Designing a minibinder for bacterial hydroxyacylglutathione hydrolase

The target is bacterial hydroxyacylglutathione hydrolase: MPTRVLQDGDTINLGGREITALHTPGHSPGHLCFWEPQRGYLFTGDLVYKDTLFAYYPSTDPQAYLASLEKIALLPVKEVFPAHHSLDIQTEILIRMRDSFQQLKAKGKLHHGAGTFDYGDWAVWL

The starting binder is: MIEIDLEFVVDKDDEDFSDEVDEQVEKIVERIKKKDGKDDVDDEQMKKLANLLRLYMSDKAVMEVQ

The predicted pose of the binder on its target:
């Protein structure tokens, strides 16, 4: 496979299974999720997982993180597959994370240095 | 749109994936095999998915904004 840069919306055909790359920055400028619309599978990489999300160091972007969560929350996701931690993770976490980041923004807390915010099964370190 | 043949060699010759990446990918593939059902699982398709996920989780595939 030649090296290539995946663009938002690019598809990858795996022989009867098609995966779509979605640009979802926040954890890093180039972060992607992979989306399989046929089965409703979302591969969330470093963006969504249980435990503590890291959004405090310079390469992270809390505002972009929220925009990315808003983008994936619109998808009819049936299963979330994170790069880290438990695969026992429910799709409602996408909505909960989006709502929590929106609340942090409304309170003026969605920026580097705001601290750690704990939501039970997940947290974010800003 | 670009179709990627995952049997091609990636330009980066260092294909050393961490144990953590390999373990997570294996768990994901096992979960998908169960969800898709035994009769709907294609071994070559799963190999390609696993390779994509390994590259992805090791930061070897990067979105460039220009």
């Amino acid at each position: 496979m030649p090296t290539r840069v995946l663009q938002d919306g690019d598809t990858i055909n795996l022989g009867g299974r098609e995966i779509t790359a979605l640009h979802t920055p926040g954890h890093s400028p180039g972060h992607l999720c992979f989306w399989e619309p046929q089965r409703g599978y979302l591969f969330t990489g470093d963006l969504v997982y249980k435990d503590t999300l890291f959004a405090y160091y310079p390469s992270t972007d809390p505002q972009a993180y929220l925009a990315s969560l808003e983008k994936i929350a619109l998808l009819p996701v049936k299963e979330v597959f994170p790069a880290h931690h438990s695969l026992d993770i429910q799709t409602e976490i996408l909505i909960r994370m989006r709502d929590s980041f929106q609340q942090l923004k409304a309170k003026g807390k969605l920026h580097h240095g705001a601290g750690t915010f704990d939501y039970g099964d997940w947290a974010v370190w800003l | 749109m670009i179709e990627i043949d995952l049997e091609f060699v990636v330009d980066k010759d260092d294909e050393d994936f961490s144990d953590e990446v390999d373990e997570q990918v294996e768990k994901i593939v096992e979960r998908i095999k169960k969800k898709d059902g035994k009769d709907d699982v294609d071994d070559e398709q799963m190999k390609k998915l696993a390779n994509l996920l390994r590259l992805y989780m090791s930061d070897k595939a990067v979105m460039e904004v220009q």

All structures and binding outcomes here are computed predictions, not measurements.

Problem: The binder's loop residue L6 and third-helix residue L49 both rest against target L14. What do L6Q and L49I do?

Solution: Predicted binding is essentially unchanged, so the starting design stays. Q6 only grazes the target, while I49 keeps target L14 and adds R17. Another aliphatic side chain seems acceptable at 49.

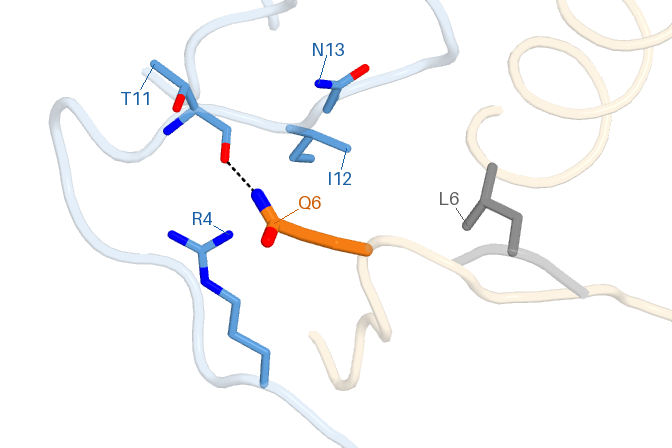
L6Q near target R4, T11, I12 and N13, with the old binder overlaid on the new pose (old side chain gray, new orange, target residues blue). Each close-up shows one of several predicted models, with close polar atoms joined by dashes; the discussion ignores those that don't recur across predictions.

Problem: In the binder's first helix, F8 touches target P2 and V9 has no stable partner, while loop residue E64 touches target V5. What comes of F8H, V9P and E64K?

Solution: The calculation has no real preference, and none is kept. The new residues make no lasting contacts, suggesting that the old ones contribute little here.

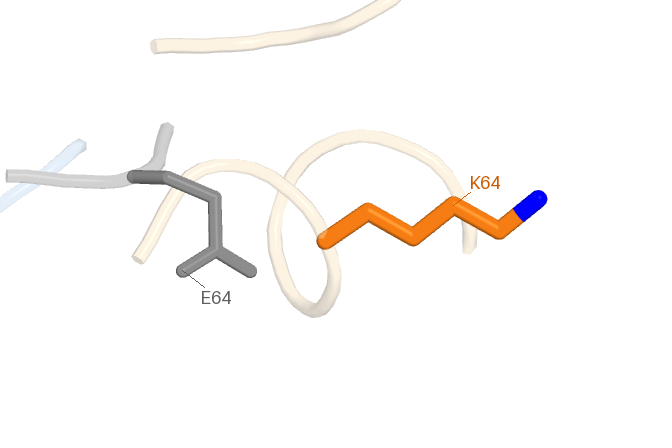
E64K, with the old binder overlaid on the new pose and no target residue close enough to draw.

Problem: Binder M1, at the chain's start, meets target T11, and third-helix K48 meets target L14. How do M1E and K48A fare?

Solution: The variant is expected to bind about as well, and is set aside. E1 lies against target V5. A48 still reaches target L14, so lysine's length appears unnecessary.

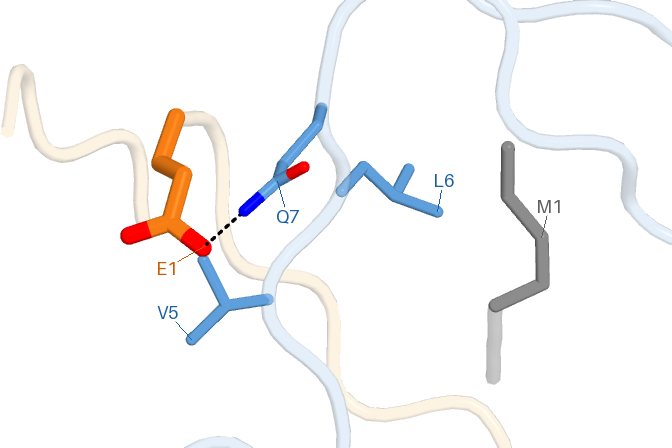
M1E near target V5, L6 and Q7, with the old binder overlaid on the new pose.

Problem: On the binder's second helix, I28 nestles against target F43, F81 and L87, while D36 forms salt bridges with target R17 and R39 and a hydrogen bond with Y41. What if I28D and D36V join V9W, at a position without contacts?

Solution: The calculation strongly disfavors the set, which is dropped. No reliable pose emerges, but placing a charge against a hydrophobic patch and removing salt bridges are both plausible causes.

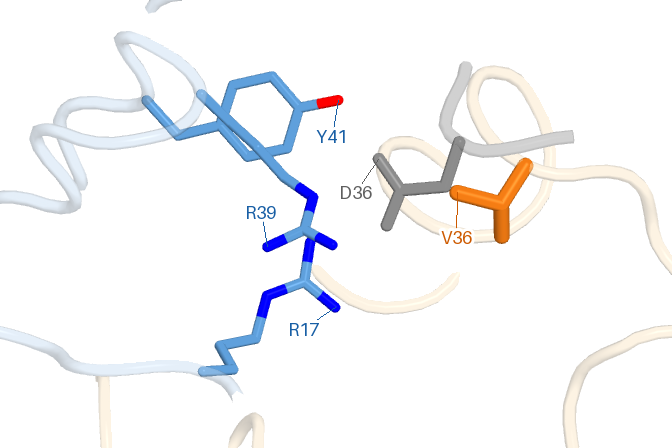
D36V overlaid on the earlier design's pose, with target R17, R39 and Y41.

Problem: Binder Q45, on the third helix, touches target L14 and hydrogen-bonds to R17 and the G15 backbone. What does Q45E do alongside M1G, which removes the side chain touching target T11?

Solution: Predicted binding improves, and both substitutions carry forward. G1 has no stable contact. E45 sits against target G15, G16 and R17 and bonds to the G16 backbone. Its negative charge may suit the arginine, though the two changes are not tested separately.

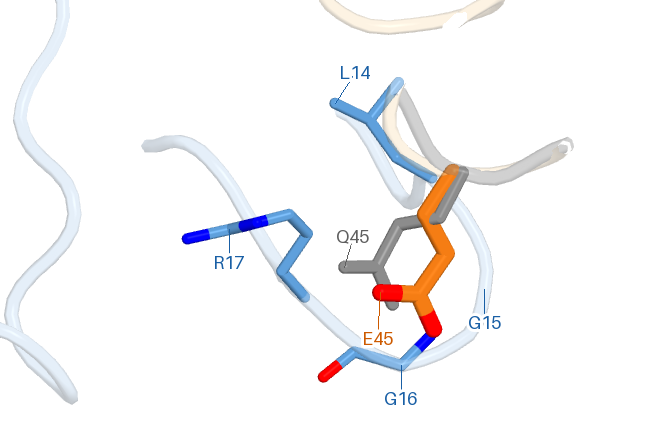
Q45E with target L14, G15, G16 and R17.

Problem: Binder M57, on the third helix, touches target A83, while strand residue A61 has no steady partner. What happens with the bulkier M57F and A61I?

Solution: This is expected to be a stronger binder and becomes the best design so far. F57 meets target P82 and A83, and I61 reaches target L6 and F34. Backbone hydrogen bonds also appear from binder I2 and K60 to target T11 and R4, respectively. Fuller coverage of hydrophobic surface probably helps.

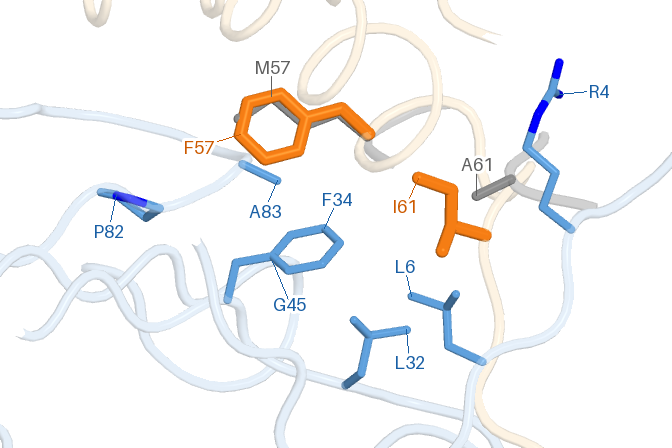
M57F and A61I with target R4, L6, L32, F34, G45, P82 and A83.

Problem: Binder Y56, on the third helix, sits among target L32, F34, F43 and G45, hydrogen-bonding to the backbone there. In the binder's loops, E3 bonds to target N13 and E15 touches target M1. What follows from E3D, E15Q and Y56F?

Solution: Predicted binding holds level, and the set is not adopted. D3 lies near the like-charged target E18, and Q15 keeps its contact. F56 loses the hydrogen bonds but retains the packing, suggesting that the hydroxyl is dispensable.

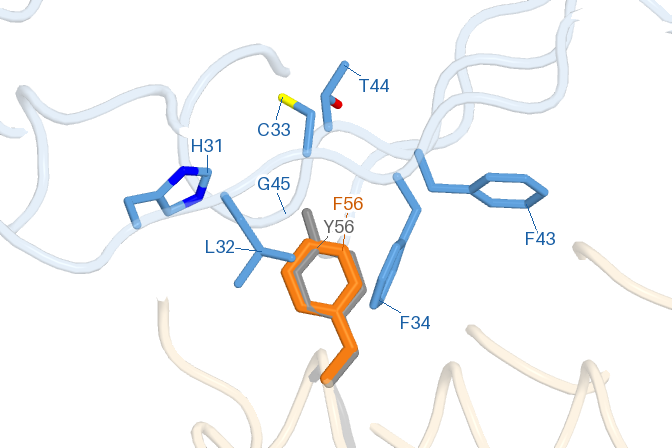
Y56F with target residues including L32, F34, F43 and G45.

Problem: Binder K35, on the second helix, forms a salt bridge with target E79. Strand residue M63 spreads across target L6 to D8, A21 to H23, G30 and L32. How do K35I and M63A compare?

Solution: The calculation favors the pair, and both are kept. I35 lies against target Y41 and E79. A63 retains target H23, L32 and a backbone bond to G30. Nonpolar packing may outweigh the salt bridge, or a small residue may seat the strand more comfortably.

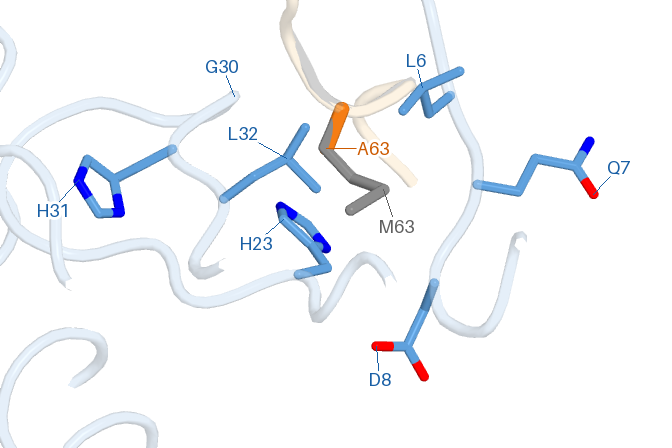
M63A with target L6, Q7, D8, H23, G30, H31 and L32.

Problem: Binder loop residue D5 grazes target R4, and I35 now touches target Y41 and E79. What about D5N and I35V?

Solution: Predicted binding is reduced, so neither stays. N5 has no stable contact, and V35 touches only target Y41. Valine may be too short to span this site.

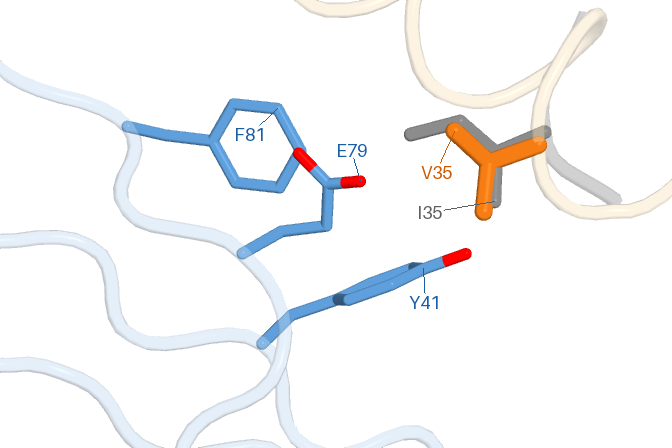
I35V with target Y41, E79 and F81.

Problem: Binder Q24, on the second helix, hydrogen-bonds to the backbone of target P82 and H85, while Y56 occupies its site beside target F34 and F43. What do Q24L and Y56V bring?

Solution: By the model, this variant is far less likely to bind, and it is discarded. L24 touches target A83 and L87 without hydrogen bonds, and V56 keeps only target F34. Since phenylalanine is tolerated at 56, losing the ring is a likely cause, though Q24L may share the blame.

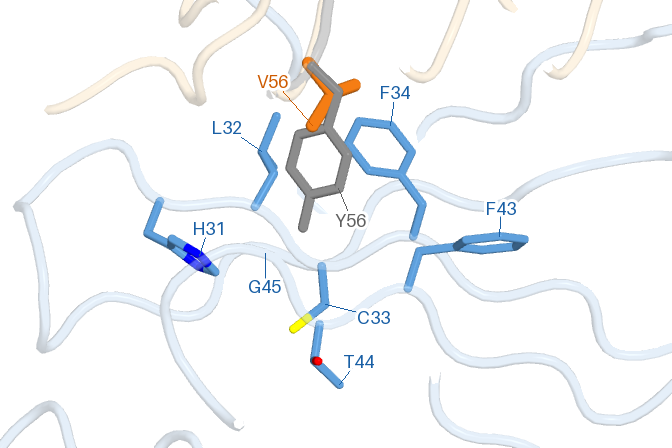
Y56V with target residues including L32, F34, F43 and G45.

Problem: Binder F8 now touches target M1. In the binder's loops, D40 brushes target R39 and K60 shares a backbone bond with target R4. Where do F8Y, D40F and K60L lead?

Solution: A weaker binder is expected, and the round is not kept. L60 preserves the backbone bond, but Y8 and F40 find no steady partners. Lost contact with target M1, or one less acid near target R39, could be responsible.

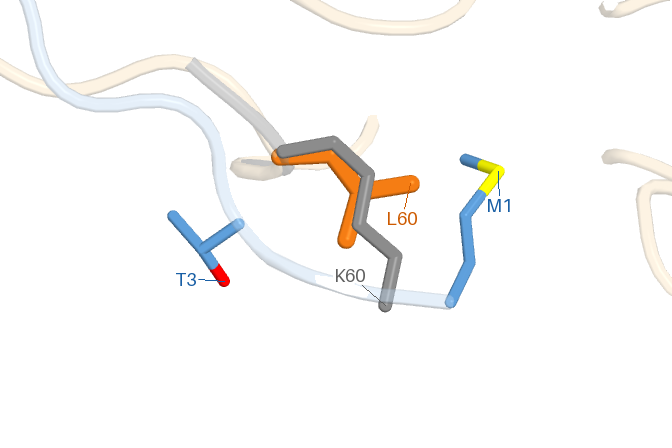
K60L with target M1 and T3.

Problem: Binder Q24 bonds to target P82 and H85, its helix neighbor K27 skims target L87, and binder D5 skims target R4. What is the effect of D5G, Q24K and K27H?

Solution: The calculation disfavors them, leaving the best design so far in place. G5 and H27 make only glancing contacts. K24 still bonds to target H85 but loses P82, A83 and H84, hinting that glutamine's amide suits this loop better.

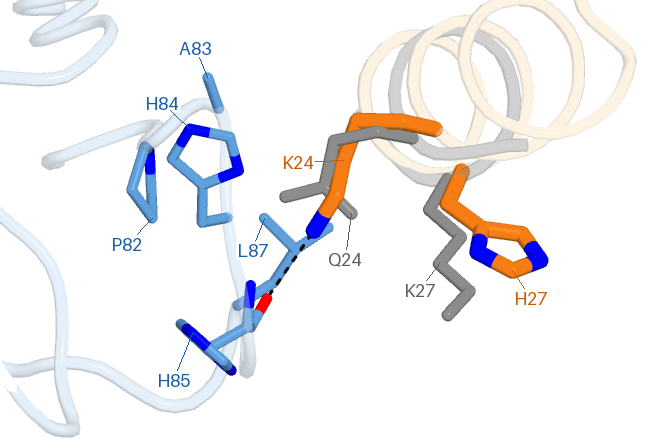
Q24K and K27H with target P82, A83, H84, H85 and L87.

Problem: Binder I32, on the second helix, presses against target Y41, F43 and F81, while A63 sits by target H23, G30 and L32. What if I32A shrinks one and A63V enlarges the other?

Solution: Predicted binding drops, and both are rejected. A32 hardly reaches the aromatic cluster, probably leaving it poorly covered. V63 gains target Q7 and keeps its backbone bond to G30, but no longer packs against that glycine.

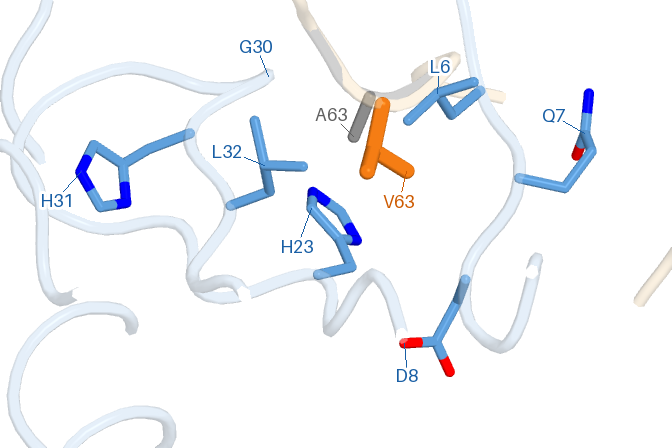
A63V with target L6, Q7, D8, H23, G30, H31 and L32.

Problem: Binder L6 now only brushes target I12 and L14, and first-helix D11 and K12 have no stable contacts. Do L6P, D11E and K12A make a difference?

Solution: The model rates this variant more likely to bind, and all three carry forward. E11 reaches target M1, while P6 and A12 touch the target only lightly. Proline may stiffen the binder's opening loop, where I2 and I4 rearrange their contacts, but the contacts give no clear explanation.

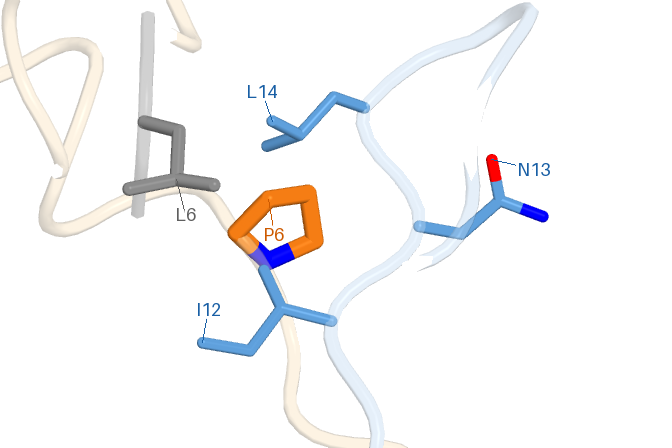
L6P near target I12, N13 and L14, with the old binder overlaid on the new pose.

Problem: Binder F8 now leans on target R4, and A63 remains beside target H23, G30 and L32. What happens when F8E accompanies A63M, a return to methionine?

Solution: The pair is disfavored by the calculation and dropped. E8 scarcely meets target R4, and binder I2 and I4 lose backbone bonds to target T11. M63 regains its broad footprint, so touching more of the target there does not appear sufficient.

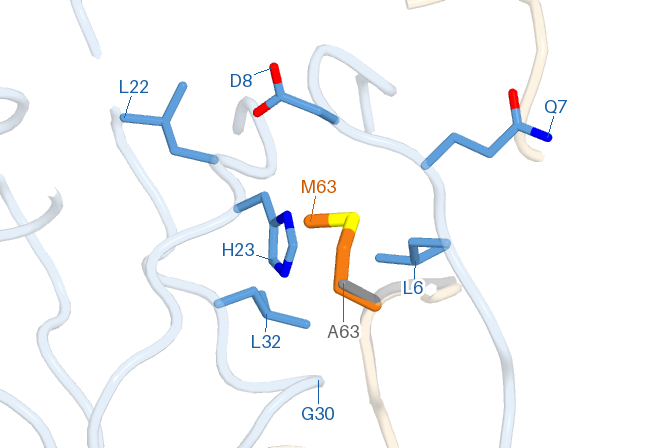
A63M with target L6, Q7, D8, L22, H23, G30 and L32.

Problem: Binder L49 lies against target L14 and R17, P6 skims target I12 to L14, and F8 touches target R4. How do P6M, F8N and L49R turn out?

Solution: Predicted binding is greatly reduced, and none is kept. M6 packs against target I12 and L14, while N8 only grazes target R4. R49 forms a salt bridge with target E36 but sits near the positive R17, and binder L52 loses target I19 and F34. Charge repulsion and disturbed packing are likely contributors.

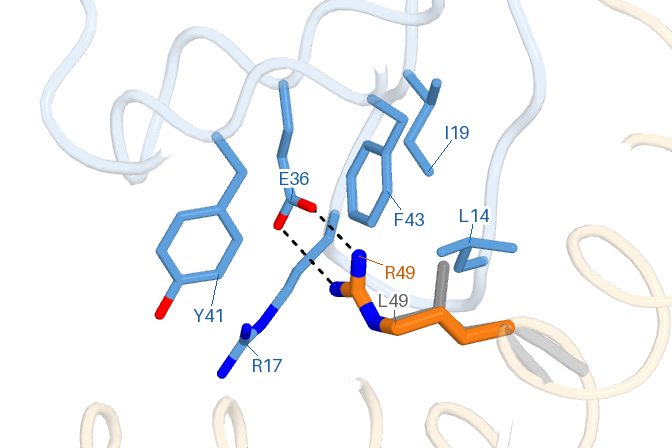
L49R with target L14, R17, I19, E36, Y41 and F43.

Problem: Binder loop residue I4 contacts target L6, D10 and T11, while strand residue I61 contacts target R4, L6 and F34. What do I4M and I61T do?

Solution: The variant is expected to bind more weakly and is not adopted. M4 touches only target I12, losing a backbone bond to T11, and T61 keeps only target R4. Both leave target L6, which probably prefers hydrophobic cover.

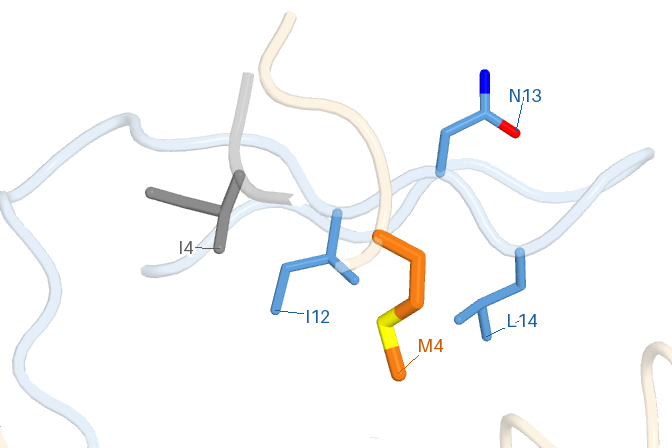
I4M near target I12, N13 and L14, with the old binder overlaid on the new pose.

The best design overall combines M1G, L6P, D11E, K12A, K35I, Q45E, M57F, A61I and M63A, and is predicted to bind far better than the start: GIEIDPEFVVEADDEDFSDEVDEQVEKIVERIKKIDGKDDVDDEEMKKLANLLRLYFSDKIVAEVQ

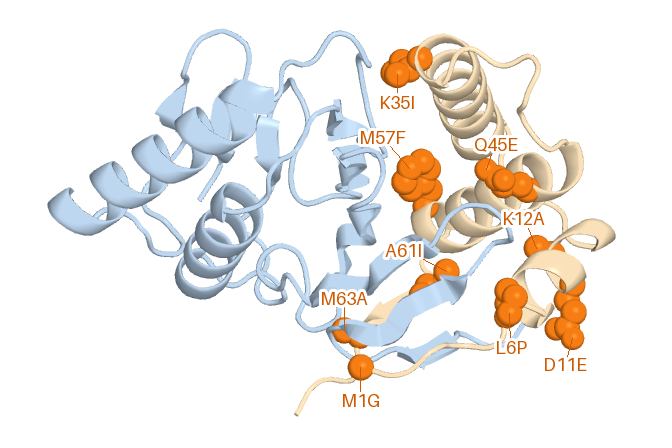
The final complex, with the target pale blue, the binder pale orange and side chains that differ from the start as orange spheres.

The predictions favor a hydrophobic face built from two helices, although substitutions come in groups and individual roles remain inferences. Binder I28, I32 and I35 cover the target patch around Y41, F43, F81 and L87. Binder L49, L52, L53 and F57 extend that face, along with an aromatic ring at 56, either tyrosine or phenylalanine. Around it, the favored polar residues are glutamine at 24, for the backbone of target P82 and H85, and acids at 36 and 45, near target R17.

The predictions also favor backbone pairing at both ends of the binder: I2 and I4 with target T11, and positions 60 to 64 with target R4, L6 and G30. Isoleucine at 4 and 61 and alanine at 63 suit this arrangement, with phenylalanine at 8 touching target R4. The changes to avoid, by the model, are charge at 28 or 49, shorter side chains at 32 or 35, and loss of the amide at 24, the acid at 36 or the ring at 56.